Q: What chemical problem does this site pose?

A: The target, a DUF1566 domain-containing protein from the Burkholderia cepacia complex, offers an exposed strand edge amid greasy, polar and charged side chains. A binder has to satisfy backbone hydrogen bonds and cover nonpolar surface without stranding charges away from water. Every structure and binding verdict here comes from prediction, not measurement.

Q: These are the starting sequences.

Target: MTSITMEHVNEYVVDRVAIPLASRERVAGPVLKKDGTLDYYLIVLWEANILYHGAAKAYAASCGFRIPNRREGRVLRAAFPEIFGSVSYWLEDDCEEDPASAWCQRAYDGGQGIAPKNTNLRAVLVRRFEI

Binder: GFVESNIELKPSKSEEEAEKRAELVLELLKKYPGIKTDVEIYKKDGKYYGFVYATMDAEDNPKELIKKLKKLKKIMKEVDKEVKKLENQ

The predicted pose of the binder on its target:
Amino acid sequence: MTSITMEHVNEYVVDRVAIPLASRERVAGPVLKKDGTLDYYLIVLWEANILYHGAAKAYAASCGFRIPNRREGRVLRAAFPEIFGSVSYWLEDDCEEDPASAWCQRAYDGGQGIAPKNTNLRAVLVRRFEI
Amino acid sequence: GFVESNIELKPSKSEEEAEKRAELVLELLKKYPGIKTDVEIYKKDGKYYGFVYATMDAEDNPKELIKKLKKLKKIMKEVDKEVKKLENQ
């Protein structure tokens, strides 16, 4: 039997955090920096409007929120795999090679893809809670 | 990866009418291989609205995504045109 022995020389400290939430908000989870430390908590407002890409961004902004970026879309899908049904939701990221298209998150299998910006997809609203 | 597009259904007086409109779109899409579909129908202000969504799987590289999206857009445009023709009888 072979084992790896490791000496612990450092700590990663996780503090208890109270996150104020409105009645329809939920915590989707922490988002980490590349070095593994906490960056922020992603907060989702449970909103299911169906809008084209520009309208989704404008609606979110009018509420003081954003639509998620690609990384945040993955956090949301991991946290709430069954909540958003079968219809994809918009991500803010444009497709670099085709600016008339943007990225979207497929809820049922976690895949990401692209759609023309004039497609009507779900608008899910997020905000950051920074420590 | 995938590509996605949709067709907006003509507003309807009843859920049954909206479902029939969706079924027409779905039937037309059946002749195109590799398309997965879904339907969203909802009620707003006493009328029924909806979308038929179509996706095609694609490899997760920019060239394949764009190539597939162009193909899907052409298909959806042709289907939408045919739906409008058939709905006008």

How do they meet?

A: The binder's first strand pairs with the target's backbone at Ile114. Its second and third strands reach target Ile50, Val87 and Leu121, while its second helix lies across target Trp103 and Pro116. Each design makes replacements in the parent sequence, the best binder so far.

Q: The first design changes phenylalanine 51 to arginine, threonine 55 to serine and proline 62 to glycine. What happens?

A: Phe51, on the third strand, rests against target Ile50 and Asn120. Thr55 grazes target Arg106, and Pro62, in the helix, meets target Glu97. The design is predicted to bind more weakly. Arg51 keeps the ring's partners and Ser55 changes little, but Gly62 hardly reaches Glu97. Lost packing there, or a charge beside greasy Ile50, may be responsible.

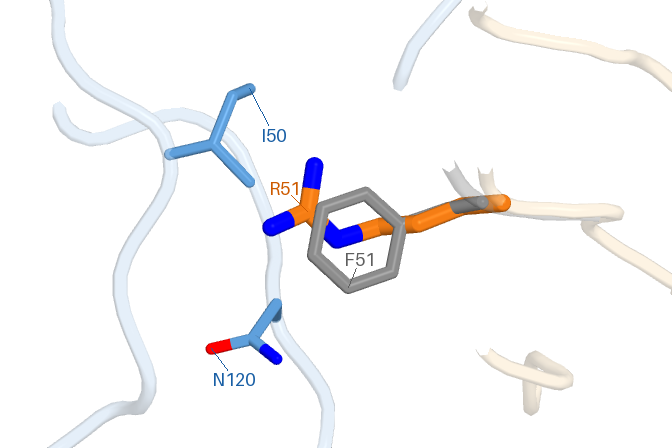
Phenylalanine 51 to arginine near target Ile50 and Asn120, with the old side chain gray, the new one orange and target residues blue. Here and below, any dashes link polar atoms that lie close in one sampled model; only those that persist from model to model count as bonds in the text.

Q: What about phenylalanine 2 to glutamine, phenylalanine 51 to tyrosine and threonine 55 to alanine?

A: Phe2, on the first strand, lies against target Cys104, Arg106 and Gly111 through Gly113, and its backbone bonds to target Ile114. The other two have the contacts just described. This design is far less likely to bind, by the model, and has no reliable placement. Glycines leave flat backbone exposed for a ring to cover, so losing Phe2 is a plausible cause.

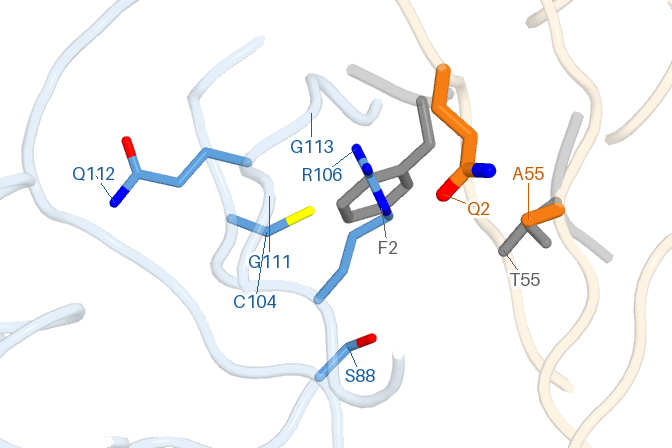
Phenylalanine 2 to glutamine and threonine 55 to alanine, near target Cys104, Arg106 and Gly113.

Q: And serine 5 to asparagine with proline 62 to methionine?

A: Ser5, on the first strand, only brushes target Thr119, and Pro62 touches target Glu97. The pair is predicted to strengthen binding and becomes the parent sequence. Asn5 hydrogen-bonds to Thr119 and leans on target Pro116, while Met62 extends to target Cys95 and Trp103. Both longer side chains seem to fill unused space, though their contributions cannot be separated.

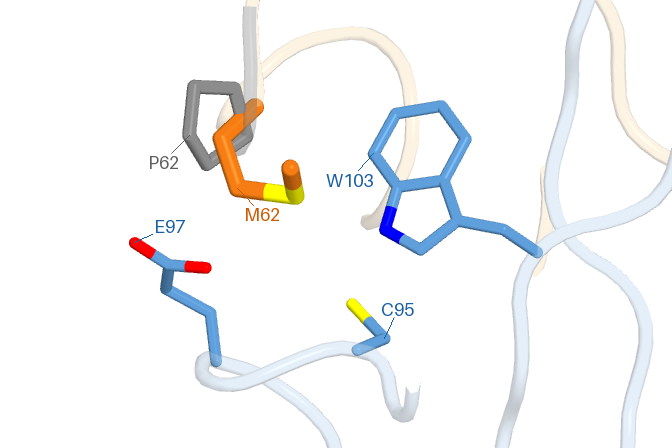
Proline 62 to methionine, with target Cys95, Glu97 and Trp103.

Q: How about phenylalanine 2 to histidine, glutamate 4 to serine and tyrosine 53 to aspartate?

A: Phe2 covers the glycine patch. Glu4 bonds to target Ser88 and the Ile114 backbone, and touches target Leu121. Tyr53, on the third strand, lies on target Val87 and Leu121 and bonds to the target's Asn120 backbone. Predicted binding weakens sharply. Strand pairing survives, but His2 loses Cys104 and Gly111, Ser4 loses Ser88, and Asp53 trades Leu121 and Asn120 for bonds to Ser88. Those bonds probably cannot repay the lost coverage.

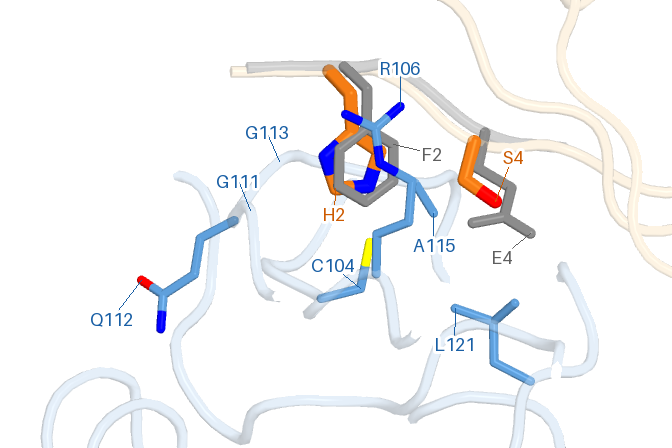
Phenylalanine 2 to histidine and glutamate 4 to serine, near target Cys104, Arg106 and Leu121.

Q: Suppose we change glutamate 4 to methionine, tyrosine 53 to methionine and leucine 69 to arginine.

A: Glu4 and Tyr53 supply those hydrogen bonds, and Leu69, in the helix, sits on target Ile114 and Pro116. The model rates this less likely to bind. Met4 gains target Cys104 but drops the Ser88 bond, Met53 makes only glancing contact, and Arg69 leaves its nonpolar partners for a salt bridge with target Asp98. An exposed salt bridge may be poor compensation, since water competes for both charges.

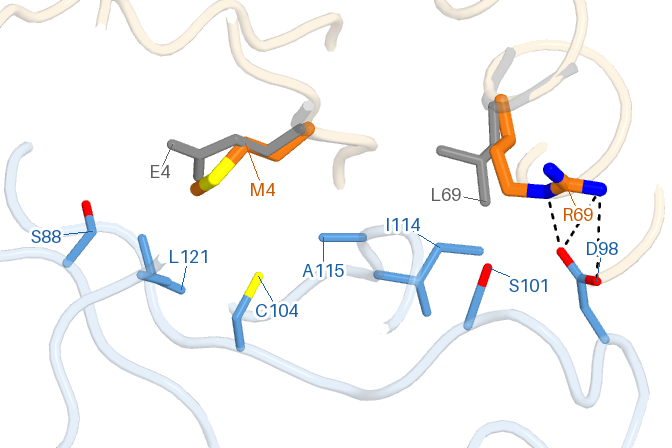
Glutamate 4 to methionine and leucine 69 to arginine, near target Ser88, Asp98 and Ile114.

Q: What comes of phenylalanine 51 to isoleucine and glutamate 64 to aspartate?

A: Phe51 spans target Ile50 and Asn120, while Glu64, in the helix, has no lasting target contact. Together the replacements are predicted to weaken binding. Ile51 keeps Asn120 but no longer reaches Ile50, and binder Glu8 gains a bond to Asn120. Reduced packing could contribute, as could aspartate's poorer fit to a helix.

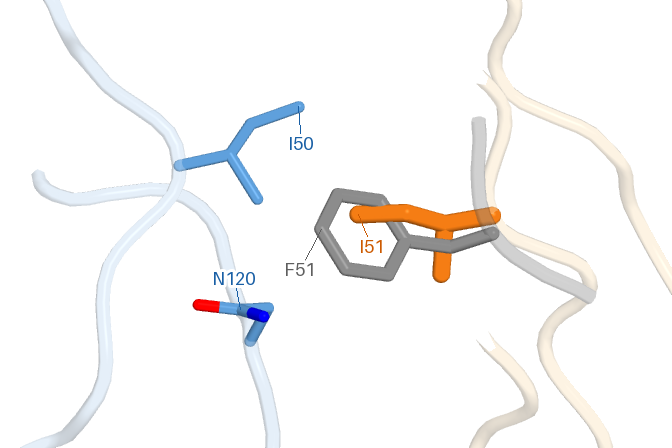
Phenylalanine 51 to isoleucine, with target Ile50 and Asn120.

Q: Consider phenylalanine 2 to valine, tyrosine 53 to phenylalanine and aspartate 57 to glutamate.

A: Phe2 covers the glycine patch, Tyr53 bonds to target Asn120, and Asp57, on the third strand, forms a salt bridge with target Arg106. Binding becomes much less likely, by the model, which finds no convincing arrangement. Valine lacks the ring's breadth and Phe53 lacks the bonding hydroxyl, so either could be the cause.

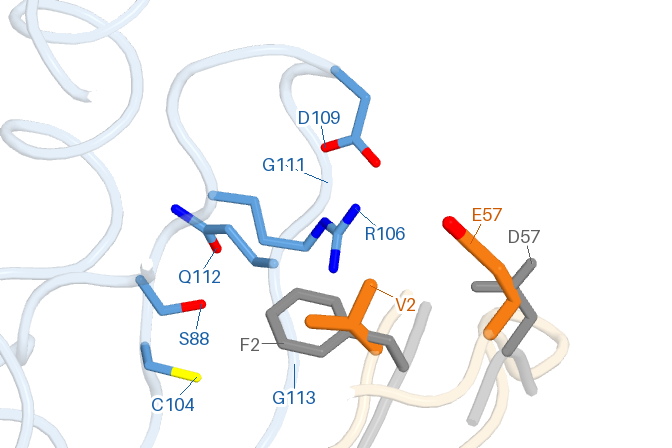
Phenylalanine 2 to valine and aspartate 57 to glutamate, near target Cys104, Arg106 and Gly113.

Q: And glutamate 78 to lysine with glutamate 87 to leucine?

A: Both lie along the binder's second helix without persistent target contact. Predicted binding is essentially unchanged, and the parent sequence stays. Neither new side chain engages the target, which probably explains why even a charge reversal passes unnoticed.

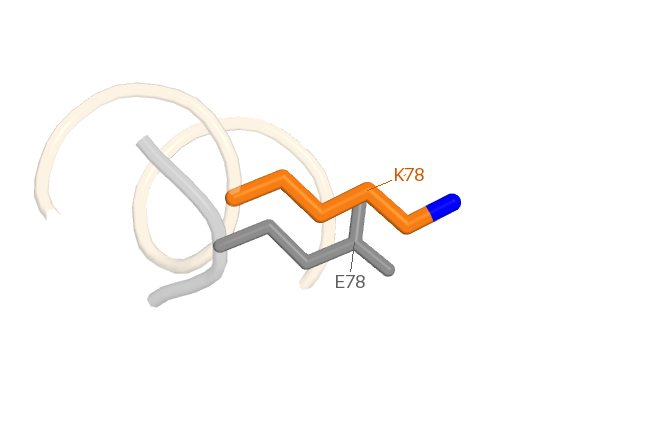
Glutamate 78 to lysine, with no target residue close enough to draw.

Q: What of glutamate 40 to leucine, phenylalanine 51 to leucine and leucine 65 to phenylalanine?

A: Glu40, on the second strand, touches target Ile50 and Val87, and Phe51 shares Ile50. Leu65, in the helix, contacts target Trp103 and Ile114. This design is predicted to bind more weakly. Leu40 misses Val87 and Leu51 misses Ile50, while Phe65 finds no new partner. Packing may suffer when both strand positions change together, or the larger ring may fit awkwardly.

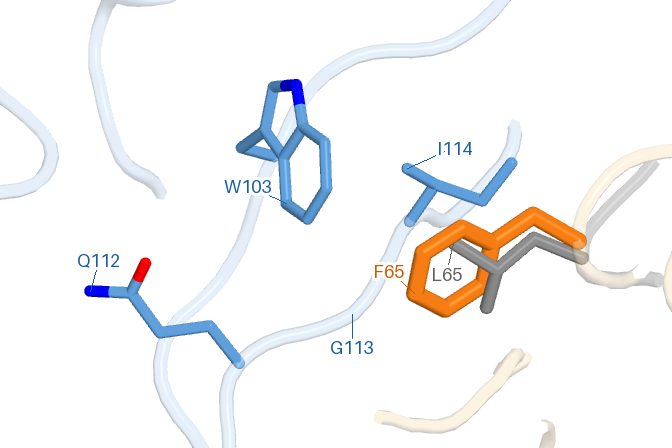
Leucine 65 to phenylalanine, beside target Trp103 and Ile114.

Q: Now take phenylalanine 2 to leucine, asparagine 6 to tyrosine and methionine 62 to tyrosine.

A: Besides Phe2 on its patch, Asn6 touches target Thr119 and bonds to the target's Asn120 backbone, and Met62 meets target Cys95, Glu97 and Trp103. The combination is predicted to weaken binding greatly, leaving no trustworthy complex. Leucine is greasy but not flat, and either tyrosine might crowd its neighbours.

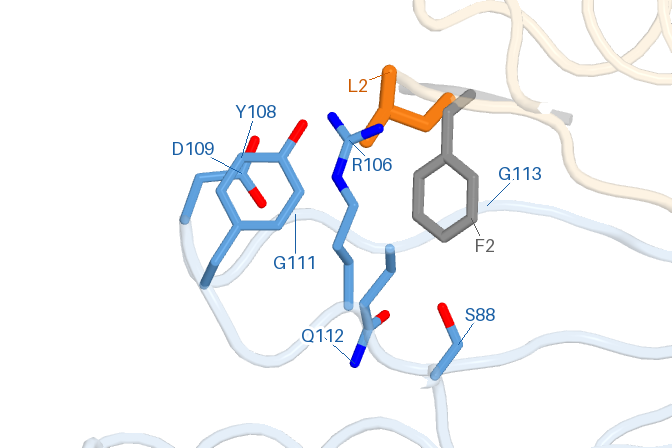
Phenylalanine 2 to leucine, laid onto the parent sequence's pose, near target Arg106, Gly111 and Gly113.

Q: What follows from asparagine 6 to alanine, glutamate 40 to leucine and methionine 56 to isoleucine?

A: Asn6 holds target Thr119 and Asn120, Glu40 touches target Ile50 and Val87, and Met56, on the third strand, has no regular target partner. This design is predicted to bind more tightly and becomes the parent sequence. Ala6 gives up the hydrogen bond, Leu40 retains both partners, and Ile56 stays off the interface. The contacts do not explain the gain. Leucine may suit those nonpolar partners, and isoleucine may steady the strand.

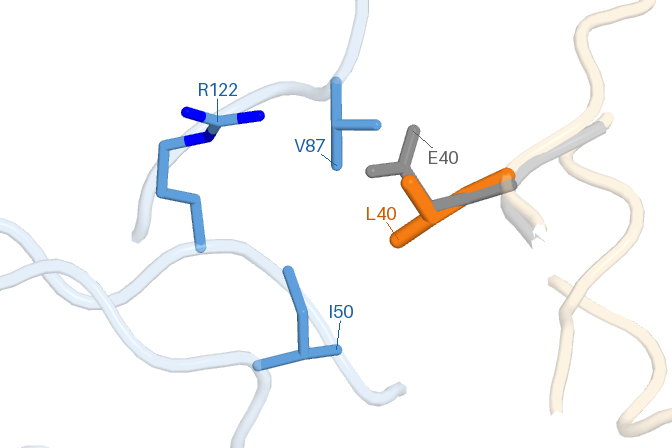
Glutamate 40 to leucine, with target Ile50, Val87 and Arg122.

Q: How do tyrosine 53 to alanine and leucine 69 to methionine fare?

A: Tyr53 engages target Val87, Leu121 and Asn120, and Leu69 covers target Ile114 and Pro116. The model makes binding far less likely. Met69 keeps its partners and adds target Ala115, but Ala53 scarcely reaches Val87, and binder Leu65 loses its contacts. Removing the large ring and its hydrogen bond is the likelier cause.

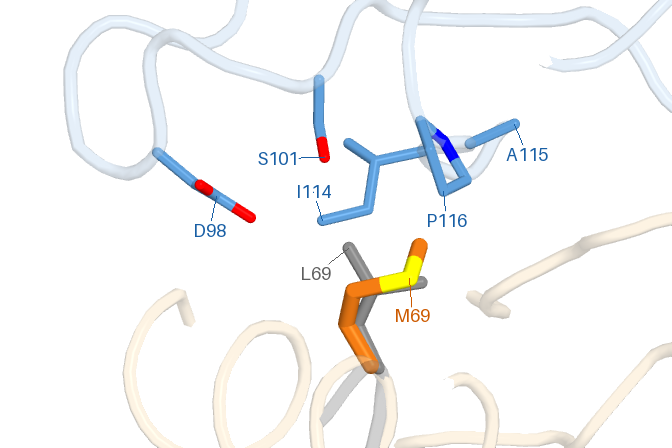
Leucine 69 to methionine, beside target Ile114, Ala115 and Pro116.

Q: And phenylalanine 2 to tyrosine with phenylalanine 51 to leucine?

A: Phe2 lies on the glycine patch, and Phe51 on target Ile50 and Asn120. The design is predicted to bind about as well as the parent sequence, which is kept. Tyr2 preserves the ring's contacts and adds hydrogen bonds to target Ser88 and the backbone of target Cys104 and Arg106. Leu51 again loses Ile50. A gain may offset a loss, or both replacements may matter little.

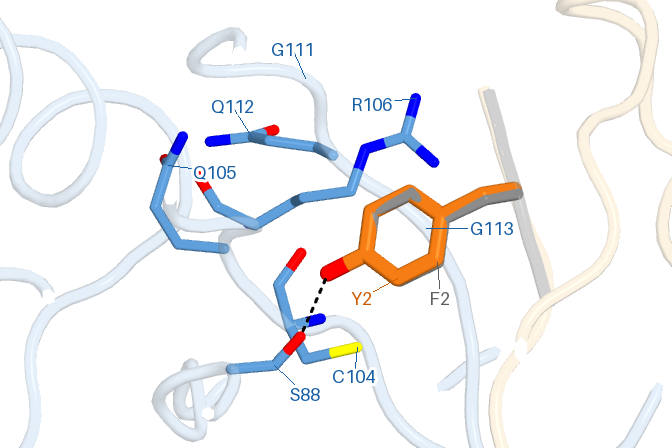
Phenylalanine 2 to tyrosine, with target Ser88, Cys104 and Arg106.

Q: What about glutamate 4 to glutamine, aspartate 57 to glutamate and glutamate 64 to aspartate?

A: Glu4 bonds to target Ser88 and Ile114, Asp57 pairs with target Arg106, and Glu64 has no partner. The likelihood of binding hardly moves in the model, so nothing carries forward. Gln4 keeps its bonds and adds others to the target backbone at Ser86 and Ser88, while Glu57 keeps the salt bridge. Position 4 apparently needs no negative charge.

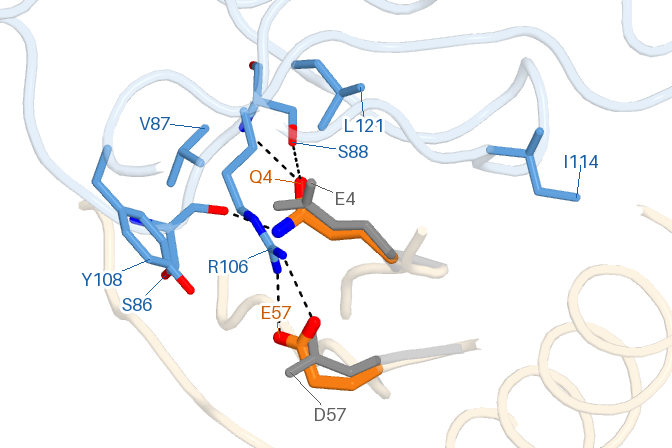
Glutamate 4 to glutamine and aspartate 57 to glutamate, near target Ser86, Ser88 and Arg106.

Q: Suppose we change valine 3 to leucine and alanine 6 to tyrosine.

A: Both are on the first strand, Val3 against target Ile114 and Ala6 skimming target Thr119. Predicted binding is much weaker, with no dependable placement. Both designs containing Tyr6 lose their placement, suggesting limited room there, although leucine also favors strands less than valine does.

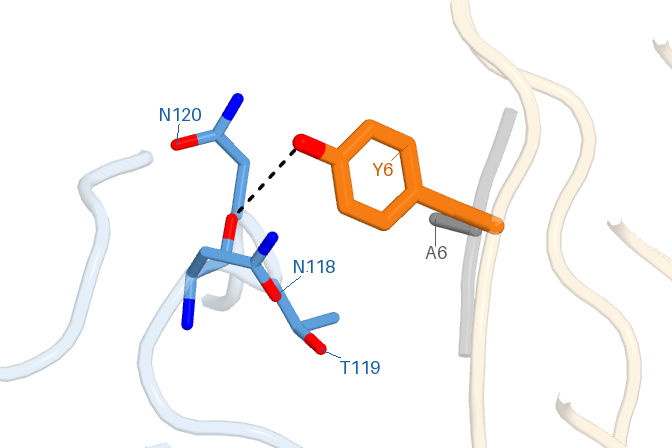
Alanine 6 to tyrosine, beside target Asn118, Thr119 and Asn120.

Q: And glutamate 4 to aspartate with lysine 36 to glutamate?

A: Glu4 bonds to target Ser88 and Ile114, and Lys36, on the second strand, bonds to target Tyr108. These replacements are predicted to weaken binding severely, and no clear complex emerges. Aspartate may fall short of Ser88 and suits strands poorly, while the charge reversal may disrupt the Tyr108 contact.

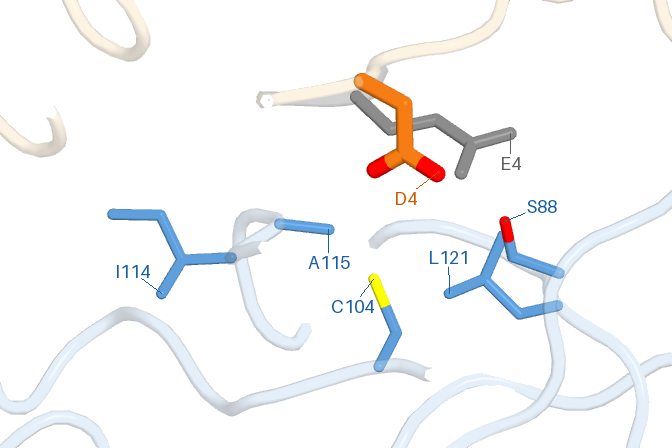
Glutamate 4 to aspartate, laid onto the parent sequence's pose, near target Ser88 and Ile114.

Q: What happens with valine 3 to aspartate, methionine 62 to glutamate and leucine 65 to valine?

A: Val3 and Leu65 flank target Ile114, while Leu65 and Met62 share target Trp103. The design is much less likely to bind, by the model, which cannot place it with confidence. Asp3 would set a charge against nonpolar surface, Glu62 could repel target Glu97, and Val65 has less reach.

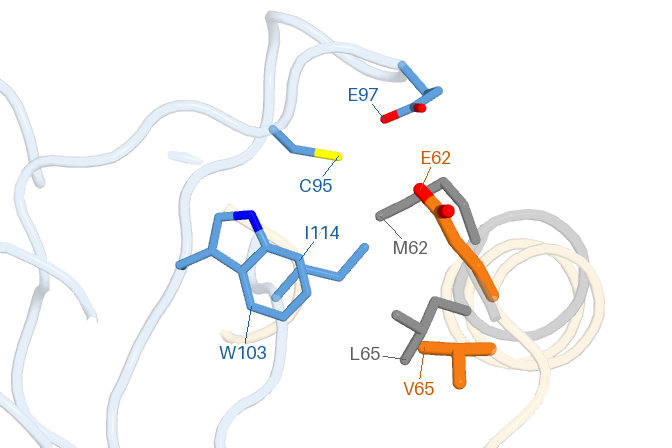
Methionine 62 to glutamate and leucine 65 to valine, laid onto the parent sequence's pose, near target Glu97, Trp103 and Ile114.

Q: How about glycine 1 to threonine and leucine 40 to lysine?

A: Gly1, at the binder's tip, brushes target Arg106 and Gln112, and Leu40 contacts target Ile50 and Val87. Predicted binding stays about level, and the parent sequence stands. Thr1 remains peripheral, binder Phe2 gains a backbone bond to Gln112, and binder Leu65 loses its contacts. Lys40 keeps both partners, probably through its hydrocarbon stem, so this position seems to tolerate charge.

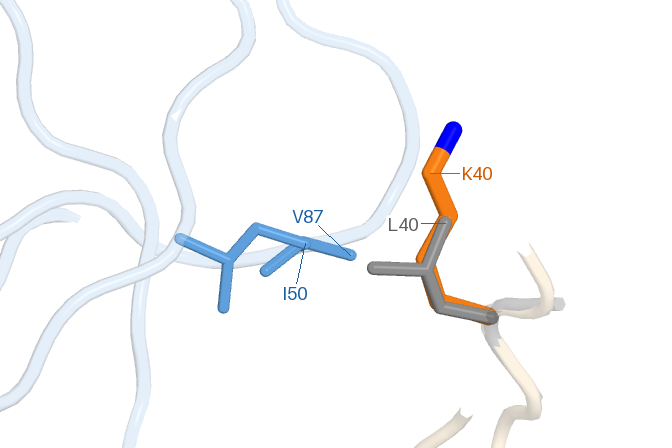
Leucine 40 to lysine, with target Ile50 and Val87.

Q: And glutamate 4 to arginine, asparagine 5 to leucine and phenylalanine 51 to tyrosine?

A: Glu4 bonds to target Ser88 and Ile114, Asn5 engages target Thr119 and Pro116, and Phe51 touches target Ile50 and Asn120. The design is predicted to bind far more weakly. Arg4 keeps both bonds, Leu5 loses Thr119, and Tyr51 trades Ile50 for a hydrogen bond to Asn120. The binder's helix also sheds contacts with target Asp98, Ile114 and Pro116, so the damage may spread beyond the replaced positions.

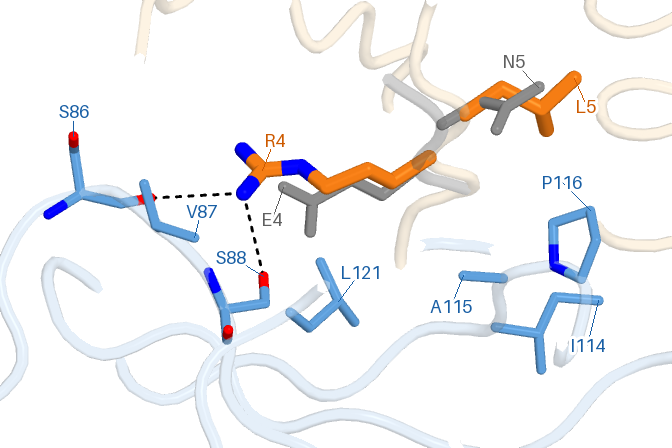
Glutamate 4 to arginine and asparagine 5 to leucine, near target Ser88, Ile114 and Pro116.

Q: Which design comes out best overall?

A: The one carrying serine 5 to asparagine, asparagine 6 to alanine, glutamate 40 to leucine, methionine 56 to isoleucine and proline 62 to methionine. It is predicted to bind more tightly than the start, with a confidently modelled interface.

Its sequence is: GFVENAIELKPSKSEEEAEKRAELVLELLKKYPGIKTDVLIYKKDGKYYGFVYATIDAEDNMKELIKKLKKLKKIMKEVDKEVKKLENQ

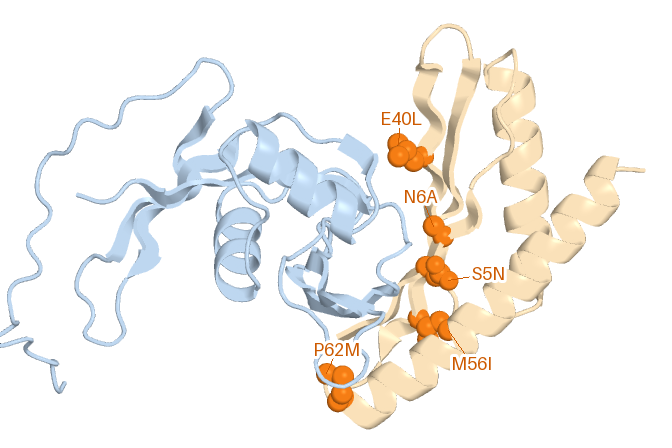
The whole final complex, target pale blue and binder pale orange, with side chains that differ from the start as orange spheres.

Q: What does this target want from a binder?

A: The predictions favor a first strand paired with target Ile114. It carries phenylalanine or tyrosine at position 2 over the glycine patch, valine at 3, glutamate or glutamine at 4 for target Ser88, asparagine at 5 for target Thr119, and a small residue at 6.

Elsewhere they favor keeping the binder's Tyr53 on target Val87 and Leu121, Phe51 near target Ile50, and an acid at 57 facing target Arg106. Position 40 takes leucine or lysine. The helix does best with Met62, Leu65 and Leu69 covering target Trp103, Ile114 and Pro116.

They disfavor smaller side chains at 2 or 53, bulk at 6, and acids at 3 or 62. Because replacements always come in groups, these single-position preferences remain inferences.